# Fitting a minibinder to a DUF3793 family protein from Tindallia

An arginine projects from a helix of the target, a DUF3793 family protein from Tindallia, and the starting minibinder surrounds it with acidic and nonpolar side chains. A second arginine lies one helical turn away, near a hydrophobic patch and a loop bearing histidine and serine. Every structure and binding effect here is computed, not measured.

Target sequence: MKQCYYHDLSDPKGFQRWITEKLAPVLLAVKPAEMLCFSGKDEEGKTRIRMIQEYINQVPCVNFRQFSMQNGRQKILFYHQRKMMEILQDSRNLRFLNTQGYAEAKNMEDYLDVLVLKISTGKIPHEIGVFLGYPLKDVLGYMGHPSLKLTKVNGWKIYGNPSVSDRTYEAIEKAKNIIRRQLEMMEPDQVISQFC

Starting design: MSEELYRRAEELIEEIIRAPDEIDAFVELFELEDMLPKADIEDIRRLLAEARKQKLSEFAKFSFEELEKELRKEEEKRR

The two are predicted to dock like this:
């Protein structure tokens, strides 16, 4: 099981290609967010995280939240500002999140504050799937709703009728393929400078 | 639409009416929405009009408002 990423600091272009591909769905506003785990205990880990943040700062519509886990690992939530707003303006998502401890949240930053607190102080909450752009149906199925049965696994566990989930999966894969092709032809700085 | 599909829509609307909480109502709503591409929109509207003649929970009211939005989207597609 892969928990956190390590990257050789002697290959900064390889690292930039890797992160650009990992964030492709967020960069293209297909997903509202992606969460990645990094080692941050030593000076190399701190340097790696700073390099990522400086690199991503080139994309003003993509923000991030770094936070520490109890075991010293660092997580970074990268999110597309507009797409996250869309997710958090969806009435069904809001009503669901209110049942999960978000009822006092007033704006996007408040919702993200609650999410980060839950992740950093406990188990990964099931509702994170909404923030990651997965269909609410699949989040509810993963939480154990008795009327939602596992249908297949394709990027995540898909429950009930797969139609909306398949469309989401295809959009994510398309975004990854677009960025992979661009990285074959351009340097990472050139690719990332196109967004926003 | 088929008699089987009509009966299923009727059942799902009744389950929304009886849903004990918002999450149970959403699960039935998801299935109802999945059938909309194959449904006769006017039949669904007739079923909704009949359902609205009774007292509805907050969960049913919200779900039916959401269904109306999806019906309008489906109508726009068919134009």
């Amino acid at each position: 099981m892969k928990q956190c990423y390590y990257h050789d600091l002697s290959d900064p272009k390889g690292f930039q290609r890797w992160i650009t591909e990992k964030l492709a769905p967020v960069l293209l506003a297909v997903k509202p967010a992606e969460m990645l785990c990094f080692s941050g205990k030593d000076e190399e880990g701190k340097t790696r995280i700073r390099m990522i943040q400086e690199y991503i700062n080139q994309v003003p519509c993509v923000n991030f939240r770094q936070f520490s886990m109890q075991n010293g690992r660092q997580k970074i939530l990268f999110y597309h500002q507009r797409k996250m707003m869309e997710i958090l303006q969806d009435s069904r998502n809001l009503r669901f999140l209110n049942t999960q401890g978000y009822a006092e949240a007033k704006n996007m930053e408040d919702y993200l504050d609650v999410l980060v607190l839950k992740i950093s102080t406990g188990k990964i909450p099931h509702e994170i799937g909404v923030f990651l752009g997965y269909p609410l149906k699949d989040v509810l199925g993963y939480m154990g709703h008795p009327s939602l049965k596992l249908t297949k696994v394709n990027g995540w566990k898909i429950y009930g009728n797969p139609s909306v989930s398949d469309r989401t999966y295809e959009a994510i894969e398309k975004a990854k393929n677009i960025i992979r092709r661009q990285l074959e032809m351009m340097e990472p700085d050139q690719v990332i400078s196109q967004f926003c | 639409m088929s008699e089987e599909l009509y009966r299923r829509a009727e059942e799902l609307i009744e389950e929304i009416i009886r849903a004990p909480d918002e999450i149970d109502a959403f699960v039935e709503l998801f299935e109802l929405e999945d059938m909309l591409p194959k449904a006769d929109i006017e039949d669904i509207r007739r079923l909704l009009a009949e359902a609205r003649k009774q007292k509805l929970s907050e969960f049913a009211k919200f779900s039916f408002e959401e269904l109306e939005k999806e019906l309008r989207k489906e109508e726009e597609k068919r134009r």

The arginines are target R92 and R95, the patch comprises F96, L136 and L140, and the loop carries H145, S147 and L148. The binder meets them with helices 2 and 4. It has 79 residues, so all higher numbers belong to the target. Each variant is made from the best design so far and compared with it.

## E to R at position 66

This variant ranks far lower than the start. Binder E66, on helix 4, lies against target R92 and forms a salt bridge with it. With arginine here, the binder cannot be placed reliably, plausibly because like charges now face each other.

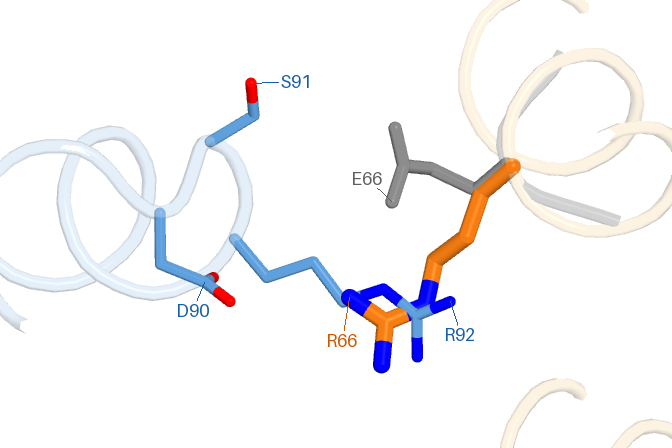
E to R at position 66, overlaid on the earlier pose, with the old side chain gray, the new one orange and target D90, S91 and R92 blue. Throughout, dashed lines are the polar contacts of just the one model drawn; a bond that most other predictions lack is treated as absent in the text.

## L to R at position 29, E to P at position 66

Computed binding drops sharply. Both original side chains touch target R92, and the variant has no dependable binding geometry. Added positive charge, a lost salt bridge and a proline within helix 4 could each contribute.

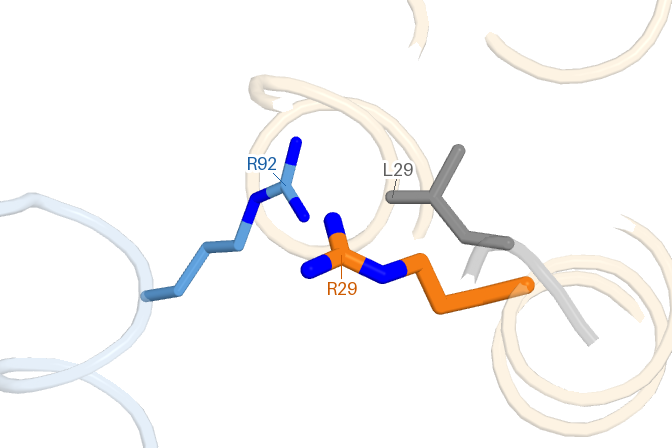
L to R at position 29, overlaid on the earlier pose beside target R92.

## E to A at position 31

This substitution is predicted to strengthen binding and is carried forward. Neither side chain at this helix 2 position holds a contact with the target. Nearby, binder F26 shifts from R95 to F96 and L136, while F30 leaves L140. The benefit appears indirect, perhaps reflecting alanine's preference for helices.

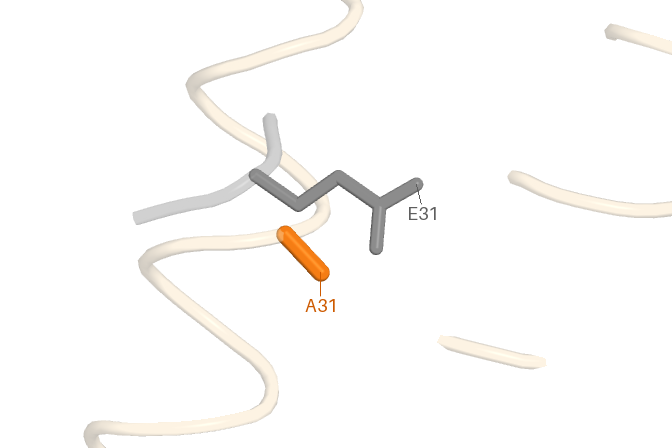
E to A at position 31, with no target residue near enough to show.

## F to Y at position 26

The variant scores far below the best design so far. Binder F26 rests against R92, F96 and L136. Tyrosine keeps R92 and hydrogen-bonds to R95, but gives up the hydrophobic partners. Its hydroxyl probably suits that nonpolar surface poorly.

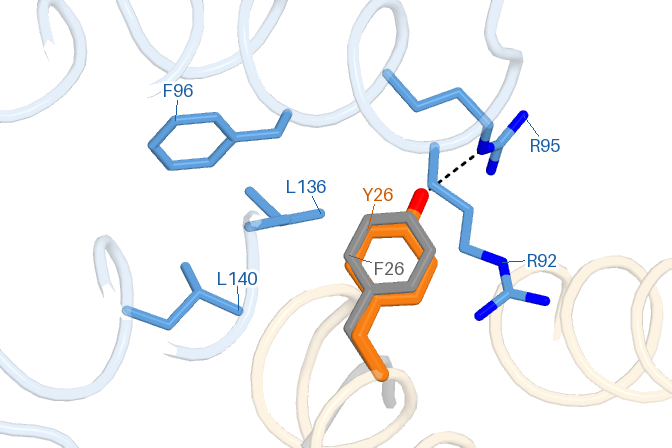
F to Y at position 26, among target R92, R95, F96, L136 and L140.

## E to Y at position 28, F to Y at position 30

Computed binding is essentially unchanged, and the pair is not kept. Binder E28 only grazes S147, whereas Y28 lies against H145 and S147. Y30 retains L136 and K137, adds L140 and hydrogen-bonds to R92. Either the extra contacts are worth little or the substitutions offset each other.

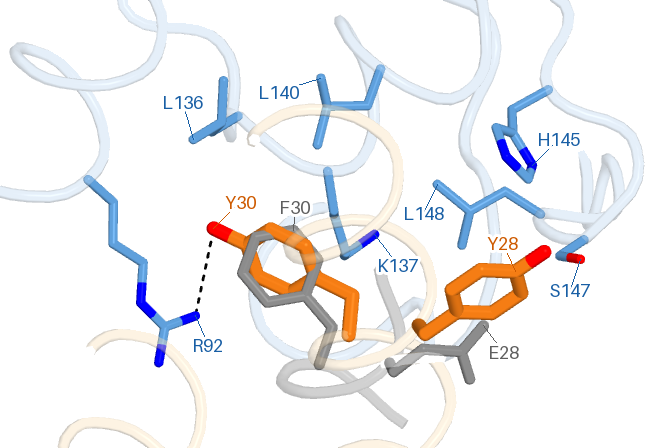
E to Y at position 28 and F to Y at position 30, with target R92, L136, K137, L140, H145 and S147.

## I to V at position 23, R to A at position 72

This pair ranks higher, and both substitutions stay. The shorter V23 keeps F96 but releases L140, which binder V27 now reaches. Binder E28 gains a hydrogen bond to S147 as D24 loses its own to H145. Position 72, on helix 4, has no persistent target contact before or after, though removing positive charge might help against a basic site. The contributions cannot be separated.

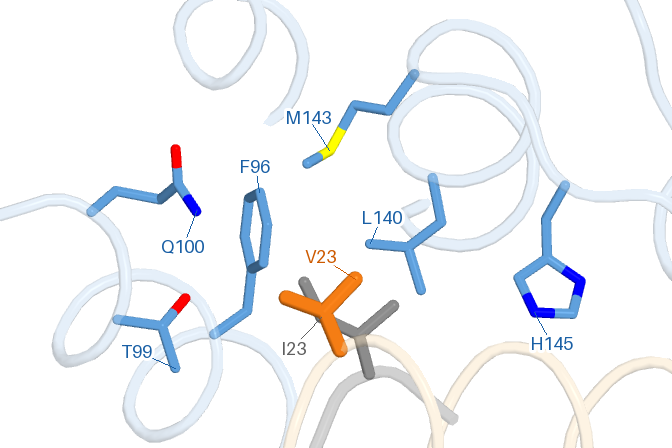
I to V at position 23, near target F96, T99, L140 and H145.

## E to Y at position 28

Made alone, this substitution is predicted to weaken binding greatly. The glutamate's hydrogen bond to S147 gives way to a ring that merely skims H145 and S147. Farther along helix 2, D34 loses its salt bridge to K137 and its hydrogen bond to the N161 backbone, suggesting that the helix sits differently.

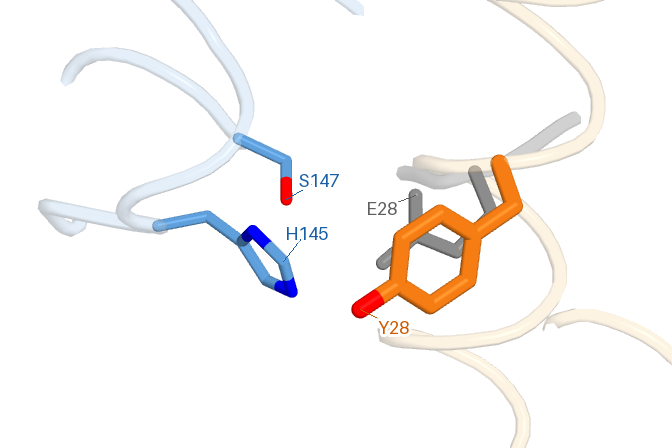
E to Y at position 28, beside target H145 and S147.

## F to W at position 26, A to E at position 49

The variant is predicted to bind worse. W26 keeps R92, R95 and F96 and extends to L136 and L140, but binder V23 loses F96, and V27 loses L140 and H145. The bulky indole may displace its neighbors. Position 49, on helix 3, stays out of the interface, although its new charge could also matter.

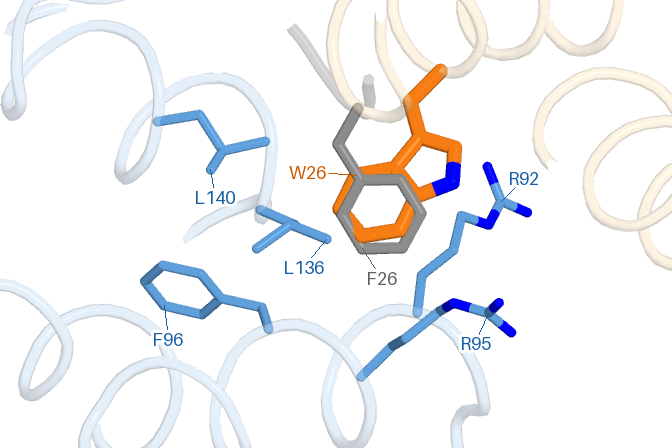
F to W at position 26, among target R92, R95, F96, L136 and L140.

## E to L at position 22, E to G at position 66

Computed binding falls steeply. Binder E22 pairs with R95 and E66 with R92, and neither replacement can form a salt bridge. No trustworthy arrangement of the complex emerges. Glycine may also loosen helix 4.

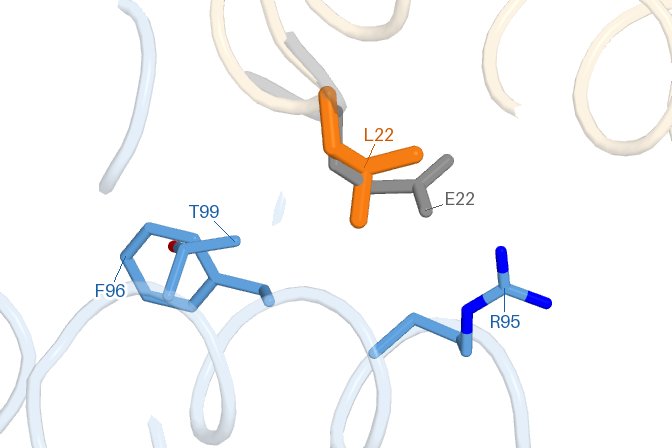
E to L at position 22, near target R95, F96 and T99.

## E to V at position 28

Valine here ranks far lower. It cannot reproduce the glutamate's hydrogen bond to S147, and the binder's placement becomes uncertain. A beta-branched residue may strain helix 2, but there are no reliable contacts to explain so large a drop.

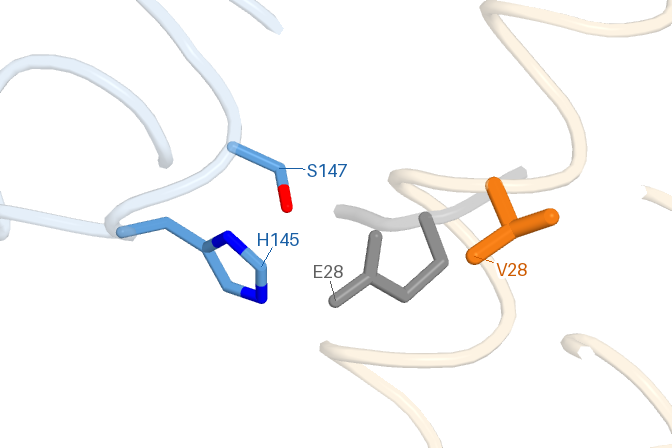
E to V at position 28, beside target H145 and S147.

## V to A at position 27, F to Y at position 30

This variant scores above the best design so far and replaces it. A27 still touches H145 and L148 but lets go of L140. Y30 keeps L136, K137 and L140 while exchanging L148 for R92, and binder D24 regains its hydrogen bond to H145. A smaller residue at 27 may let the helix settle against the loop, though either substitution could be responsible.

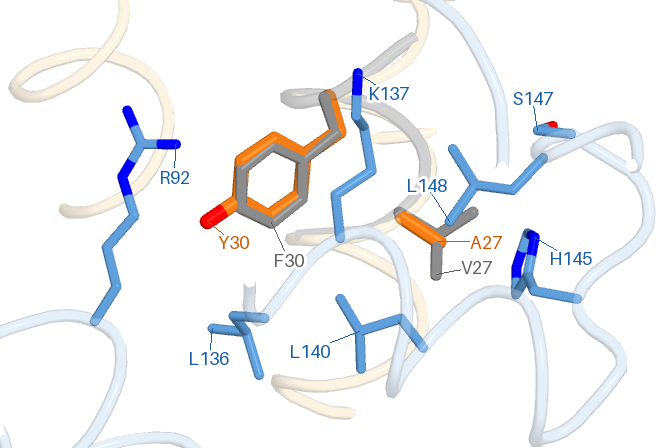
V to A at position 27 and F to Y at position 30, with target R92, L136, K137, L140, H145 and L148.

## F to L at position 26

Computed binding goes up, and leucine is retained. In this background F26 touches R92 and R95, whereas L26 touches R92 and F96. Binder F62 also gains contact with R92. Given the tyrosine and tryptophan results, the likely preference is for a compact, nonpolar side chain that reaches F96 without crowding its neighbors.

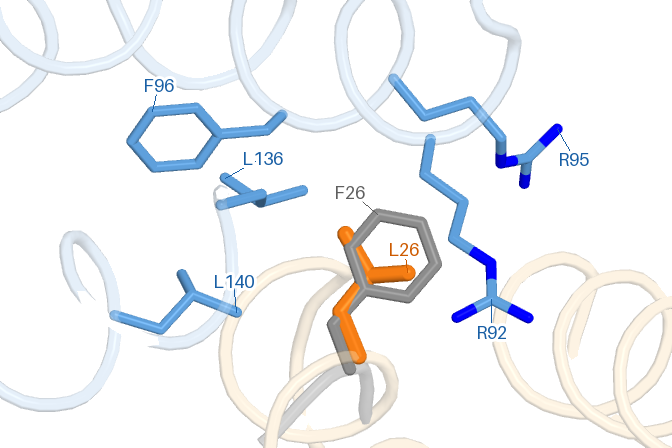
F to L at position 26, among target R92, R95, F96, L136 and L140.

## E to I at position 28, F to T at position 59

The pair ranks about level and is not adopted. I28 loses the hydrogen bond to S147 and only brushes the loop, while position 59 remains marginal to R95. Binder D34 also loses its salt bridge to K137. Since isoleucine is beta-branched too, neither branching nor the missing hydrogen bond seems enough to explain the earlier valine result.

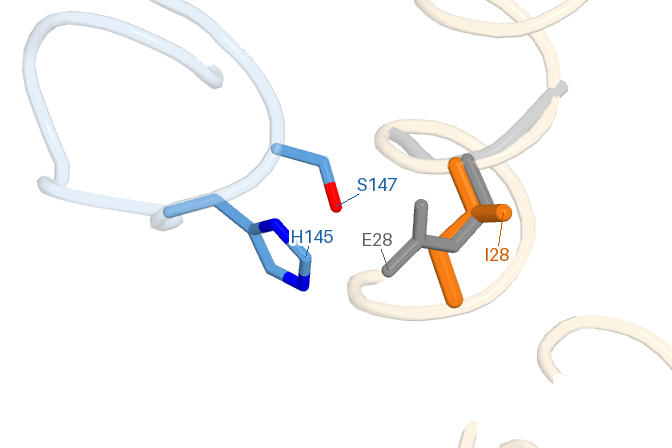
E to I at position 28, beside target H145 and S147.

## E to F at positions 22 and 66

This variant is predicted to bind much worse. F22 still touches R95, and F66 lies against S91 and R92, but the salt bridges are gone. Binder L26 also loses F96, F62 loses R92, and D34 no longer pairs with K137. Aromatic contact with the arginines apparently cannot replace charge pairing.

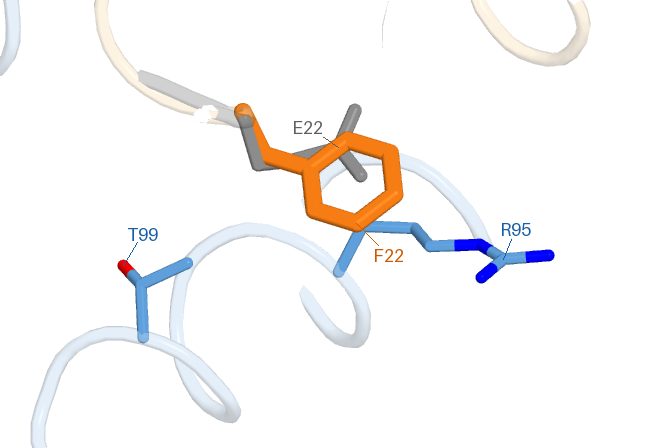
E to F at position 22, near target R95 and T99.

## E to Y at position 28, E to D at position 58

Together these rank higher, and both are carried forward. On helix 4, a backbone hydrogen bond from E58 to R95 gives way to a salt bridge from D58. Y28 lies along H145 and S147 without the glutamate's hydrogen bond, while the backbone of binder A27 gains one to S147. The new salt bridge is an attractive explanation, but D58 is not tested alone, and tyrosine may fit better now that positions 26, 27 and 30 have changed.

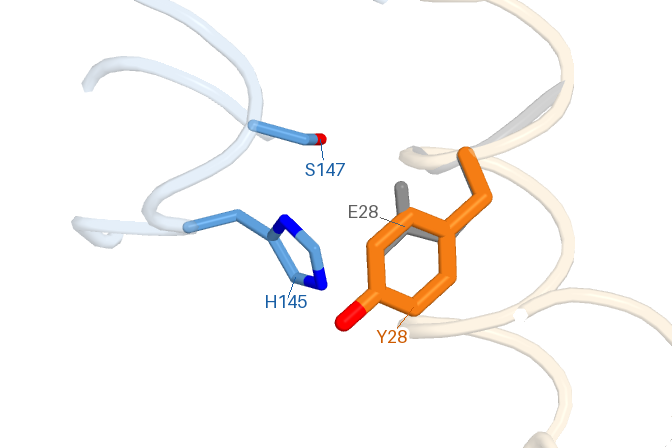
E to Y at position 28, with target H145 and S147.

## E to V at position 22, E to F at position 66

The variant scores far below the best design so far. V22 preserves contact with R95 and T99, and F66 with R92, yet neither offers a negative charge. The salt bridge from binder D34 to K137 also disappears. Touching the same partners without pairing their charges again looks insufficient.

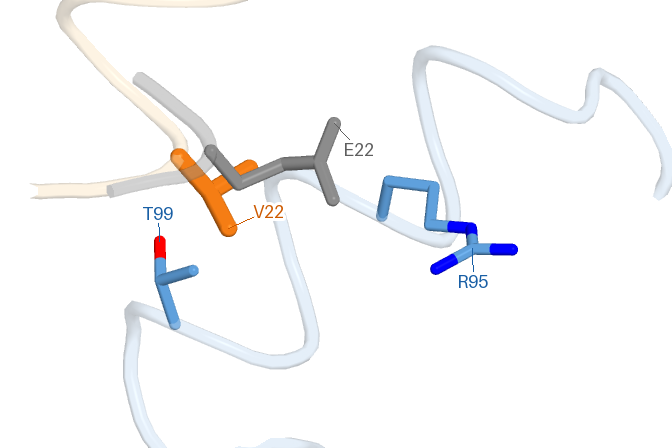
E to V at position 22, near target R95 and T99.

## V to I at position 23, F to Y at position 62

Predicted binding holds about steady, so V23 and F62 remain. I23 touches F96 and T99 just as valine does. Y62 keeps S91, R92 and R95 and adds hydrogen bonds to S91 and the R92 backbone. These may only repay the cost of taking a hydroxyl out of water.

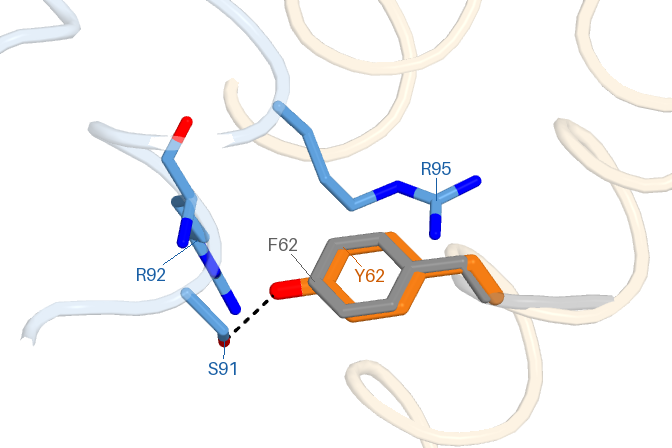
F to Y at position 62, beside target S91, R92 and R95.

## Y to E at position 30

This substitution is predicted to weaken binding. Binder Y30 spans R92, L136, K137 and L140. Glutamate forms a salt bridge with R92 and still touches K137, but abandons the leucines. Covering the hydrophobic patch seems more valuable here than another charge pair.

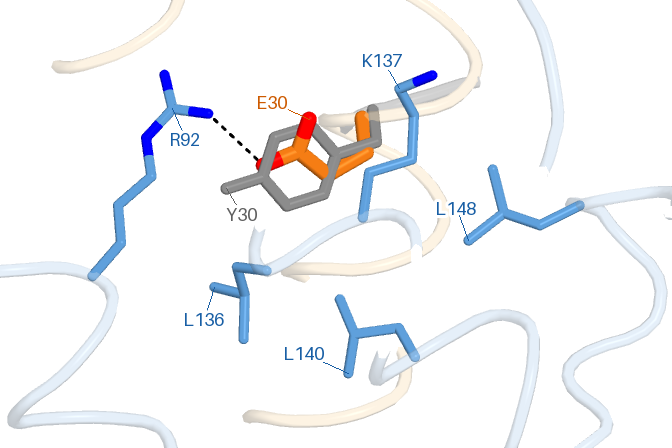
Y to E at position 30, among target R92, L136, K137, L140 and L148.

## The final design

The best design overall is the variant that adds Y28 and D58, and it also inherits V23, L26, A27, Y30, A31 and A72. It ranks far higher than the start, and its interface is predicted with confidence.

Final sequence: MSEELYRRAEELIEEIIRAPDEVDALAYLYALEDMLPKADIEDIRRLLAEARKQKLSDFAKFSFEELEKELAKEEEKRR

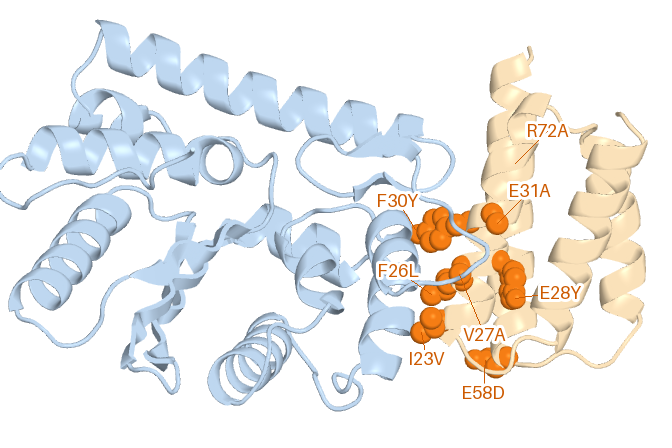
The final complex, with the target pale blue, the binder pale orange and side chains that differ from the start as orange spheres.

## What this target wants from a binder

The predictions favor acidic side chains around the target's basic residues: binder E33 and E66 for R92, E22 and D58 for R95, and D34 for K137. The evidence is most direct at position 66, since position 22 changes only alongside it and positions 33 and 34 are never varied. Every variant that removes E66 ranks far lower, even when hydrophobic replacements stay in contact.

Among these charges, the predictions favor closely fitted nonpolar contact: V23 and a compact L26 against F96, a small A27 against the loop, an aromatic ring at 30 across L136 and L140, and another at 62 beside the arginines. Binder D24 and Y28 meet the loop at H145 and S147, although the preference at 28 depends on the surrounding sequence.

They disfavor positive charge facing R92, tyrosine and probably tryptophan at 26, valine at 28, and trading the ring at 30 for an acid. Extra contacts alone do not reliably raise computed binding, so each substitution is best judged together with what its neighbors gain and lose.